Designing a nanobody against a bacterial methyltransferase

A binder at this site must cope with mixed chemistry: positive, negative and oily side chains lie close together on a few strands and their neighboring loops. The target is a class I SAM-dependent methyltransferase from Actinomycetota. Every structure and effect on binding described here comes from computation, not experiment.

Target sequence: MQPGNHAEAPAQAPTASYRDSGTVEAWNERYATRGMVWGTDPNRFLADYATGLTPRRVLDLGCGQGRNAVWLATQGHRVTGIDLSPVAIEQARRLAVDHAVEVLFEVANVVEEWMPPPGAFDLVVLSYLQLAPHDRRVAHAKAAESVAPGGTVWLIAHHSDNITDGFAGPQYPEVLFDEKALAADFGELELLRNEKVFRDVEGEDGVVRVAHDILLVATKPAVPDG

Starting nanobody: EVQLVESGGGTVQPGGSLRLSCEVSGTISDTYFAGWDRQAPGKQRELVATIASNGEITYADSVKGRFAISRDKDKNTVYLEMNNLKPEDTAVYYCDVESIDERTPQLIHSWGQGTQVTVSS

The predicted pose of the binder on its target:
């Protein structure tokens, strides 16, 4: 859930504010002025999926302030987190220290200069990495490249229906997506789940409303041997 | 660049022990993971043990209590003590290091060439 969007504003037409909301400077400002924008607990759907997994090499792509990355590390995983915001990464490093875990954090722009080692991770997590279609396809391709044979891409994001039928989240249609977009982006993987899920969100008025998210769980085929 | 040289593999009877070594050369950041993977014939590579730069250790459930990972910082070497070996431990064992290149914001993941461990009755 995005703290700056839930409960406050009605949907607005996509404008220059989309450009501003996606820049390093815009994200740094949000993180610097709002504290832990996403809270410190993991995403609920991620926790449901990952609780009880044996230790894995995990990549948190677009990790932000580190709530998911640090939680995964407390579960015994080897975690690397990548985000474009140096402010968020510094906050993520402090969060890791507070929980007495080690996470490798790197400031890098996933869409541009960052290049993962191919096949280096058993689990690749994308949590609310909301990008316009061209940049989205780049990030999703790098995620697919970085997952090992037999490994998993796990993705949670705001569904395109959230702007009209849901609550909170980005109000710019071009950074929302649906099952069809994800099936195209991850066409070389086996899709185990690619579906809308629902998340309860309490507004500032105390009323619980429902956000529409999209959940993808996809696996890279294992090395064939018969 | 980081280079890894594994040694210590071999053939042993069930219940036996082996010690794997991985010499790490090159420059890595102060924050890294080092560890061991294995790949049995026809199986996917799996994470066996990890030691973090802060000393934190994790194991796969299948080896917990039988294997012990350790590090000698003076020799820049990572060890895997394998005890009570079973036929299902038969695999090529790979040392690996994950770190971030200090000169560029790039993730480095280096693998050794592997050392064979065979547990046969």
């Amino acid at each position: 859930m995005q703290p700056g969007n839930h409960a406050e504003a009605p949907a607005q037409a996509p404008t220059a504010s989309y450009r501003d909301s996606g820049t390093v400077e815009a994200w740094n400002e949000r993180y610097a002025t709002r504290g832990m924008v996403w809270g410190t607990d993991p995403n609920r759907f991620l926790a449901d999926y990952a609780t009880g997994l044996t230790p894995r090499r995990v990549l948190d792509l677009g990790c932000g302030q580190g709530r998911n990355a640090v939680w995964l590390a407390t579960q015994g995983h080897r975690v690397t987190g990548i985000d474009l915001s140096p402010v968020a990464i510094e906050q993520a490093r402090r969060l890791a220290v507070d929980h007495a875990v080690e996470v490798l954090f790197e400031v890098a722009n996933v869409v541009e200069e960052w290049m993962p080692p191919p096949g280096a991770f058993d689990l690749v997590v994308l949590s609310y990495l909301q990008l316009a279609p061209h940049d989205r396809r780049v990030a999703h391709a790098k995620a697919a490249e970085s997952v090992a044979p037999g490994g998993t891409v796990w993705l949670i994001a705001h569904h395109s229906d959230n702007i009209t039928d849901g609550f909170a989240g980005p109000q710019y249609p071009e950074v929302l997506f649906d099952e069809k977009a994800l099936a195209a982006d991850f066409g070389e993987l086996e899709l185990l789940r690619n579906e809308k899920v629902f998340r309860d969100v309490e507004g500032e008025d105390g009323v619980v409303r429902v956000a529409h998210d999209i959940l993808l769980v996809a696996t890279k085929p294992a090395v064939p041997d018969g | 660049e980081v280079q890894l040289v594994e040694s210590g593999g071999g053939t042993v009877q069930p219940g036996g022990s082996l010690r794997l070594s991985c010499e790490v050369s090159g420059t890595i950041s102060d924050t890294y993971f080092a560890g061991w993977d294995r790949q049995a014939p026809g199986k996917q590579r799996e994470l066996v043990a990890t030691i973090a730069s802060n000393g934190e250790i994790t194991y796969a459930d299948s080896v917990k209590g039988r294997f012990a990972i350790s590090r000698d910082k003076d020799k820049n070497t990572v060890y895997l003590e394998m005890n009570n070996l079973k036929p299902e431990d038969t695999a090529v064992y790979y040392c690996d290091v994950e770190s971030i290149d200090e000169r560029t914001p790039q993730l480095i993941h280096s693998w050794g060439q592997g050392t064979q461990v065979t547990v046969s009755s």

Numbering is sequential along each chain, not by an antibody scheme, and residues belong to the binder unless marked as the target's. Each variant is made from the template, the best design so far.

Q: Thr58 in CDR2 touches target Gly76. In CDR3, Ser99 grazes target Leu104 and Pro105 rests on target Glu106. Are serine in place of Thr58, tyrosine in place of Ser99 and glycine in place of Pro105 likely to strengthen binding?

A: Yes, the predicted gain is large, and this becomes the template. Ser58 touches target Pro55 and hydrogen-bonds to the backbone of target Gly76, while Tyr99 and Gly105 make little contact. The new bond may help, but no mutation can take sole credit.

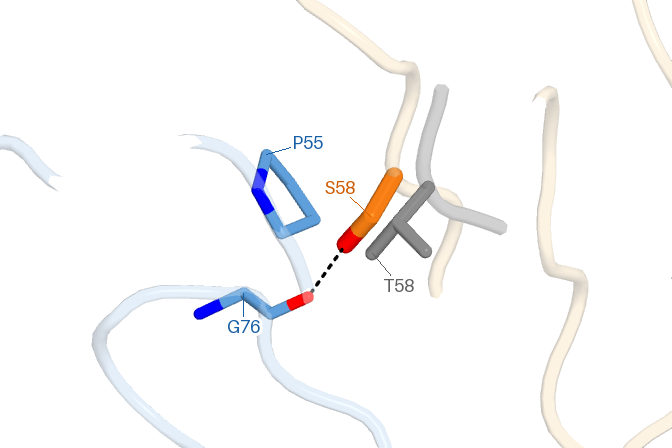
Serine (orange) in place of Thr58 (gray), with target Pro55 and Gly76 (blue). In every panel, a dashed line is a polar contact in that particular model; the description keeps to bonds found in a majority of the models.

Q: Asn54 has a backbone hydrogen bond with target Glu102, and Ile100 lies against target Leu104, Phe105 and Glu106. Would a variant with glycine in place of Asn54 and arginine in place of Ile100 outcompete the template?

A: No, it is predicted to lose badly. Gly54 keeps the backbone bond, and Arg100 forms a salt bridge with target Glu106, which perhaps cannot repay the packing lost at both positions.

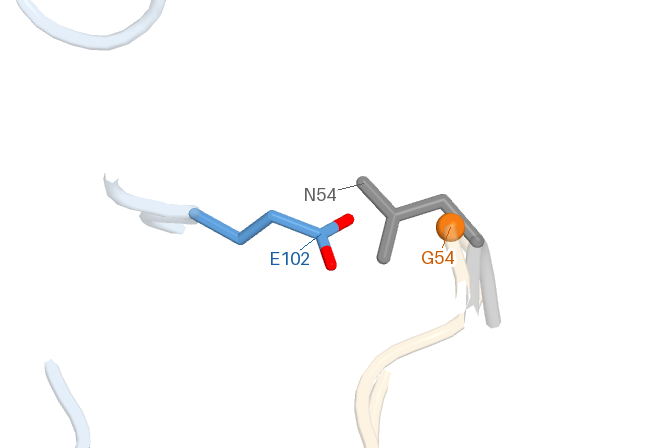
Glycine in place of Asn54 near target Glu102, with the template overlaid on the variant's pose.

Q: Phe33 in CDR1 contacts target Arg78, Glu102 and Leu104. With tyrosine in place of Phe33, is predicted binding tighter or looser?

A: Far looser in the model, which finds no reliable pose. The added hydroxyl may be hard to accommodate in this template, but no contacts show why.

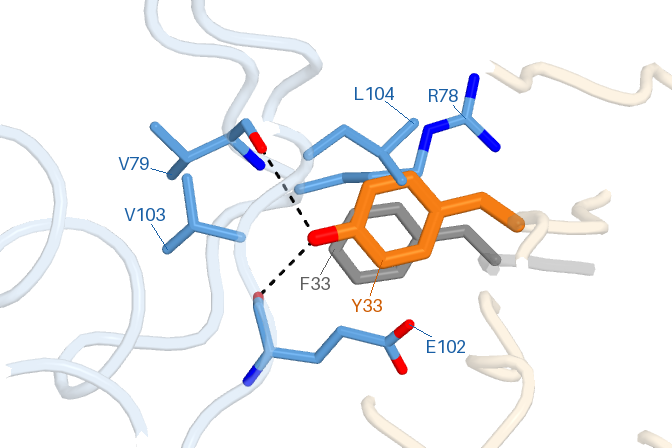
Tyrosine in place of Phe33, with target Arg78, Glu102 and Leu104.

Q: Ile100 in CDR3 covers the target strand from Leu104 to Glu106. Does leucine in place of Ile100 raise, lower or preserve predicted binding?

A: It sharply lowers predicted binding, leaving the complex uncertain. Leucine is similarly oily but branches farther from the backbone, so shape probably matters.

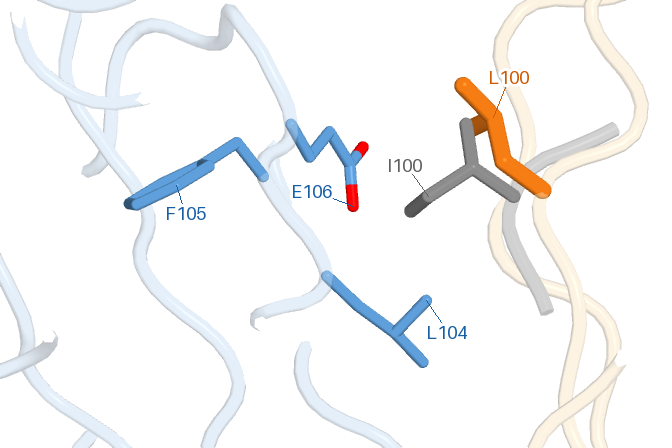
Leucine in place of Ile100, overlaid on the template's pose by target Leu104, Phe105 and Glu106.

Q: Asn54 in CDR2 sits against target Glu102. Is glutamate in place of Asn54 likely to strengthen binding?

A: No, a large loss is predicted. The backbone bond survives, but Glu54 brings its negative charge close to target Glu102, and they probably repel.

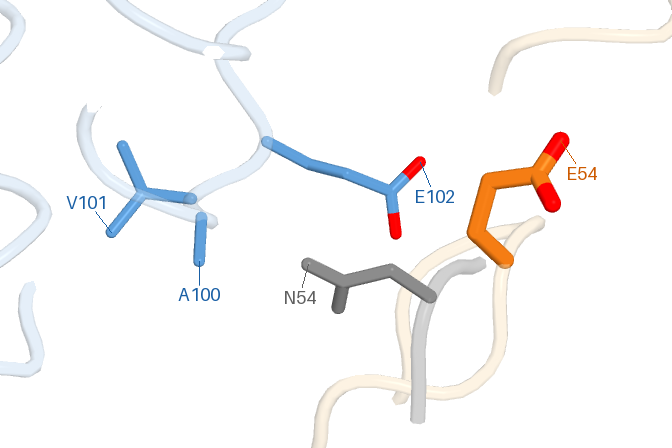
Glutamate in place of Asn54, with target Ala100, Val101 and Glu102.

Q: Asp96 in CDR3 forms salt bridges with target Arg57 and Arg78. Would a variant with glutamate in place of Asp96 outcompete the template?

A: No, it is expected to fall far behind, and it cannot be placed with confidence. The charge is unchanged, suggesting that the longer side chain fits poorly.

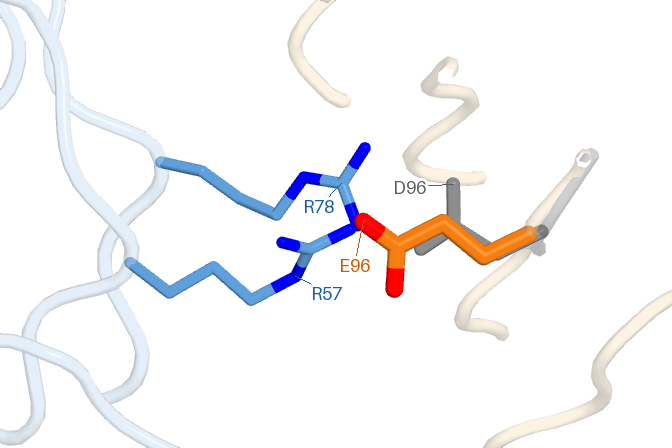
Glutamate in place of Asp96, overlaid on the template's pose by target Arg57 and Arg78.

Q: Thr31 in CDR1 leans on target Leu104. Should serine in place of Thr31 make binding tighter or looser?

A: Tighter, by prediction, and this becomes the template. Ser31 trades that contact for a hydrogen bond to target Glu102, while Asn54 loses its backbone bond there. The smaller side chain may position its hydroxyl more freely.

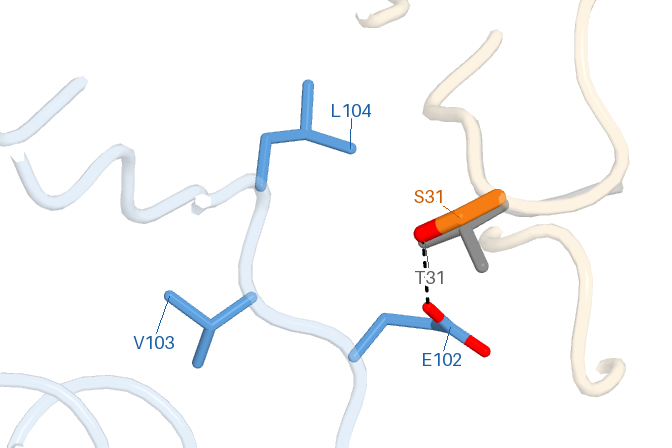
Serine in place of Thr31, with target Glu102, Val103 and Leu104.

Q: Tyr59 in CDR2 hardly reaches target Pro55. Leu107 in CDR3 touches target Phe121 and has a backbone bond with target Glu106. Do tryptophan in place of Tyr59 and phenylalanine in place of Leu107 raise, lower or preserve predicted binding?

A: They roughly preserve it in the model, so the template stays. Trp59 remains peripheral. Phe107 adds contacts with target Thr80, Leu104 and Pro117, yet the pair brings no clear gain.

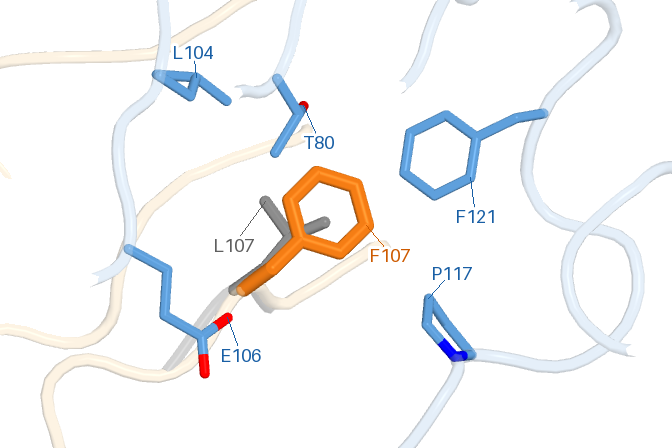
Phenylalanine in place of Leu107, with target Thr80, Leu104, Pro117 and Phe121.

Q: Ser58 bonds to the backbone of target Gly76, and Glu98 in CDR3 pairs with target Arg57 and Arg78. Are tyrosine in place of Ser58 and aspartate in place of Glu98 likely to strengthen binding?

A: No, they are predicted to weaken it. Asp98 keeps the salt bridges, while Tyr58 touches target Gly76 without the hydrogen bond. That loss, the added bulk or the shorter acid could be responsible.

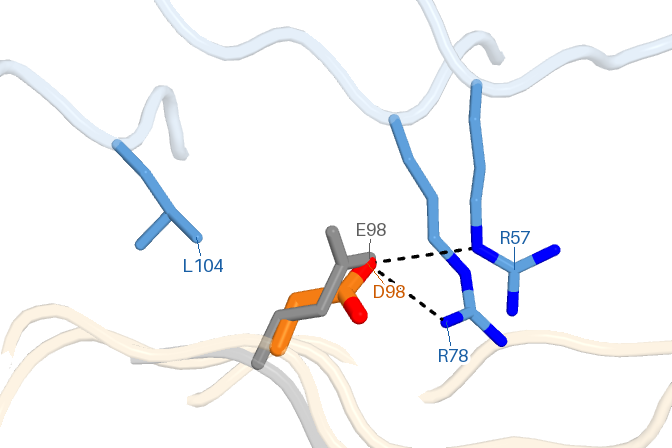
Aspartate in place of Glu98, with target Arg57, Arg78 and Leu104.

Q: Glu98 offsets the charge of those same target arginines. Would a variant with methionine in place of Glu98 outcompete the template?

A: No, it is expected to lose. Met98 settles against target Leu104 and Phe121, but this oily contact apparently cannot replace the salt bridges.

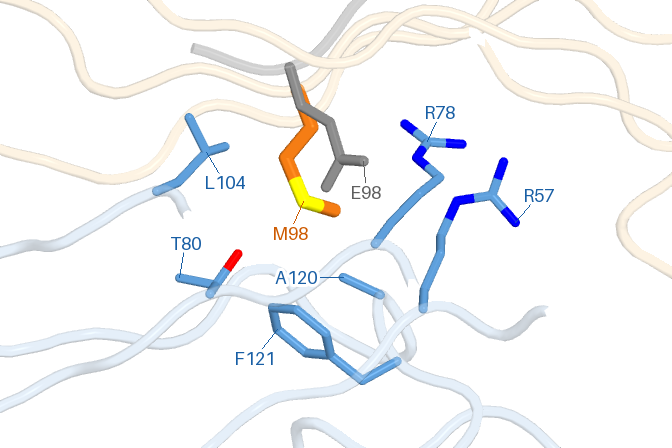
Methionine in place of Glu98, with target Arg57, Arg78, Leu104 and Phe121.

Q: Ile100 contacts target Leu104 and Phe105, and Leu107 meets target Phe121 and Glu106. With methionine in place of Ile100 and aspartate in place of Leu107, is predicted binding tighter or looser?

A: Much looser in the model, with no dependable pose. Methionine may fit the strand poorly, or aspartate may be costly to bury beside an aromatic ring.

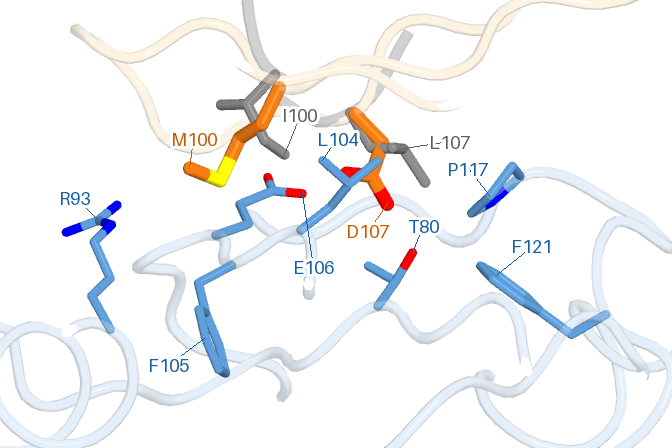
Methionine in place of Ile100 and aspartate in place of Leu107, overlaid on the template's pose by target Leu104, Phe105 and Phe121.

Q: Gly105 only brushes target Glu106, and Leu107 rests on target Phe121. Do proline in place of Gly105 and tyrosine in place of Leu107 raise, lower or preserve predicted binding?

A: They raise predicted binding, and both enter the template. The restored Pro105 presses on target Glu106. Tyr107 loses the backbone bond to that residue but covers target Pro117, Ala120 and Phe121. A stiffer loop, broader packing or both may help.

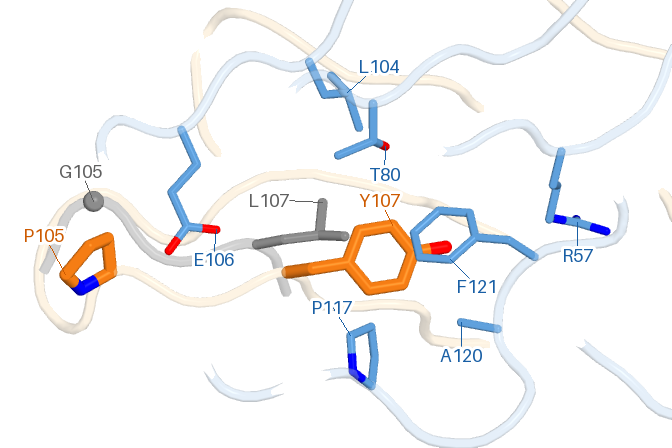
Proline in place of Gly105 and tyrosine in place of Leu107, with target Glu106, Pro117, Ala120 and Phe121.

Q: Tyr32 skims target Glu102 and Leu104, Phe33 lies against both and target Arg78, and Ser58 bonds to target Gly76. Are arginine in place of Tyr32, methionine in place of Phe33 and aspartate in place of Ser58 likely to strengthen binding?

A: No, predicted binding drops steeply, and no trustworthy pose emerges. The lost rings or new charges could be at fault, but their effects cannot be separated.

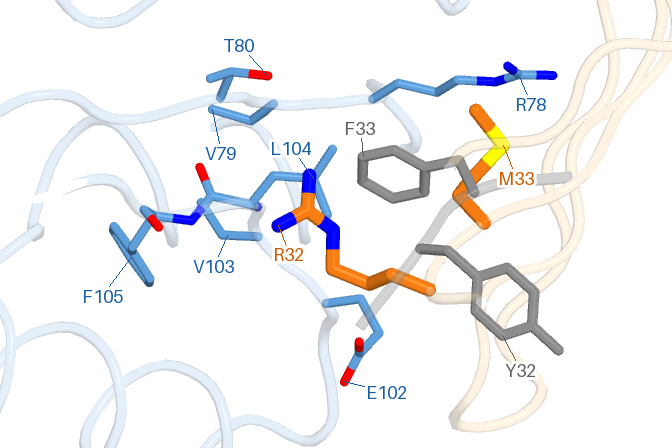
Arginine in place of Tyr32 and methionine in place of Phe33, overlaid on the template's pose by target Arg78, Glu102 and Leu104.

Q: Phe33 and Ser58 still hold those contacts. Would a variant with tyrosine in place of Phe33 and alanine in place of Ser58 outcompete the template?

A: Plausibly not; they are modelled as evenly matched, and the template stays. Tyr33 adds hydrogen bonds to the backbone of target Val79 and Glu102, while Ala58 loses the bond to target Gly76, so the effects may cancel. Tyr33 fares much worse in the earlier template, suggesting that context matters.

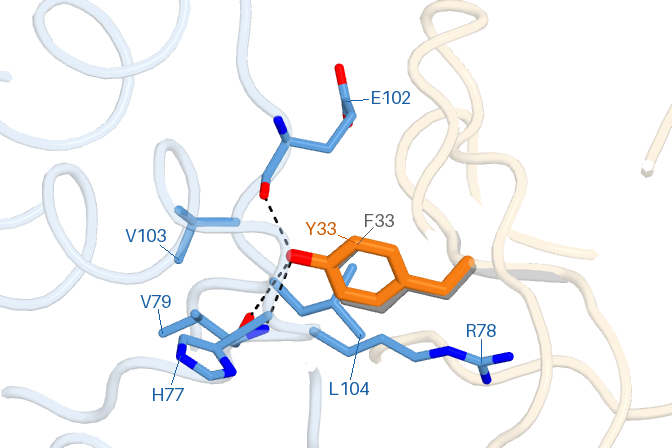
Tyrosine in place of Phe33, with target Arg78, Val79, Glu102 and Leu104.

Q: Ser31 bonds to target Glu102, and Ile100 touches target Leu104 and Glu106. Should aspartate in place of Ser31 and leucine in place of Ile100 make binding tighter or looser?

A: Far looser, by prediction, with no convincing pose. Asp31 may repel target Glu102, although Leu100 alone is already damaging in an earlier template.

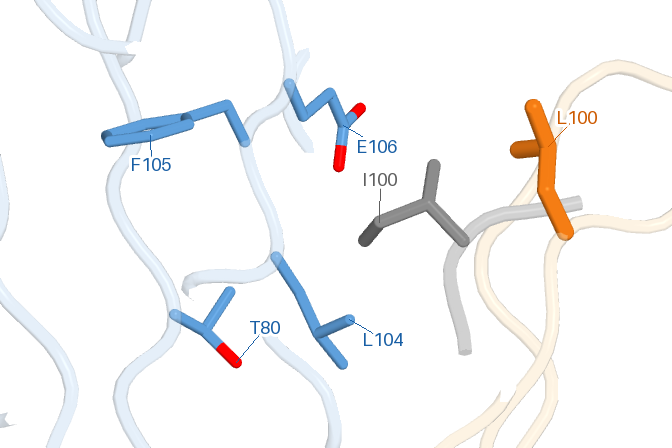
Leucine in place of Ile100, overlaid on the template's pose by target Thr80, Leu104 and Glu106.

Q: Tyr99 makes only glancing contact with target Leu104. Does valine in place of Tyr99 raise, lower or preserve predicted binding?

A: It greatly lowers predicted binding, and the placement becomes uncertain. Direct contacts do not explain this; tyrosine may support the shape of CDR3.

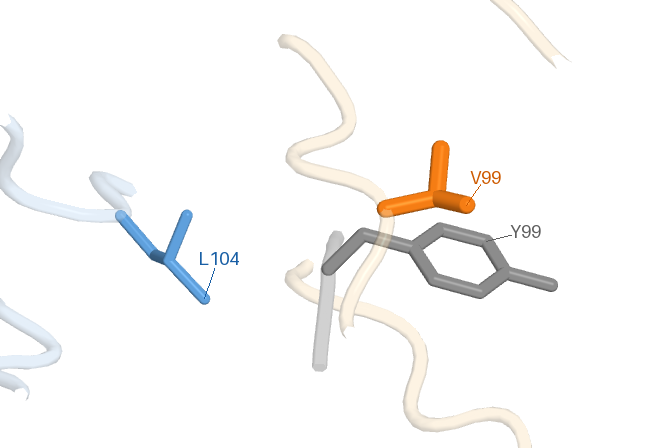
Valine in place of Tyr99, overlaid on the template's pose by target Leu104.

The best design overall is the template that gains Tyr107 and regains Pro105. It differs from the start by Ser31, Ser58, Tyr99 and Tyr107, has a confidently modelled interface, and is predicted to bind far better.

Final nanobody: EVQLVESGGGTVQPGGSLRLSCEVSGTISDSYFAGWDRQAPGKQRELVATIASNGEISYADSVKGRFAISRDKDKNTVYLEMNNLKPEDTAVYYCDVEYIDERTPQYIHSWGQGTQVTVSS

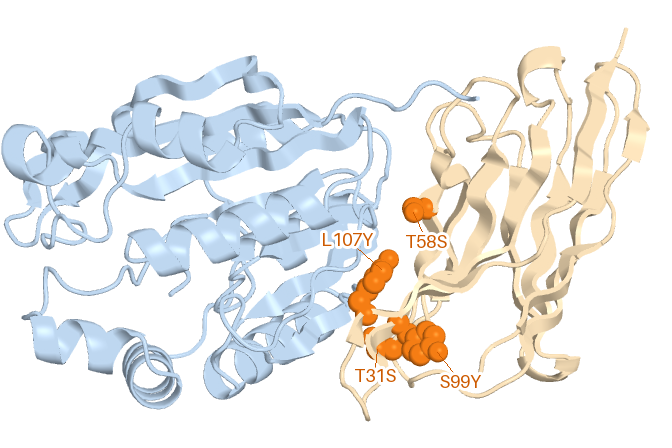
The final complex, with the target pale blue, the binder pale orange and side chains that differ from the start as orange spheres.

The predictions favor a binder that meets target Arg57 and Arg78 with acids: Asp37 from the framework, a short aspartate at 96 and glutamate at 98. Around target Glu102, they favor small, neutral hydrogen-bonding residues, namely Ser31, Ser53 and Asn54, while Ser58 suits the backbone of target Gly76. Packing comes from the ring of Phe33 and the branched Ile100 on target Leu104, Pro105 on target Glu106, and Tyr107 on target Pro117, Ala120 and Phe121.

They argue against an acid at 54, a longer acid at 96, losing the charge at 98, and even the modest change to leucine at 100. They also favor keeping Tyr99, despite how little of the target it touches.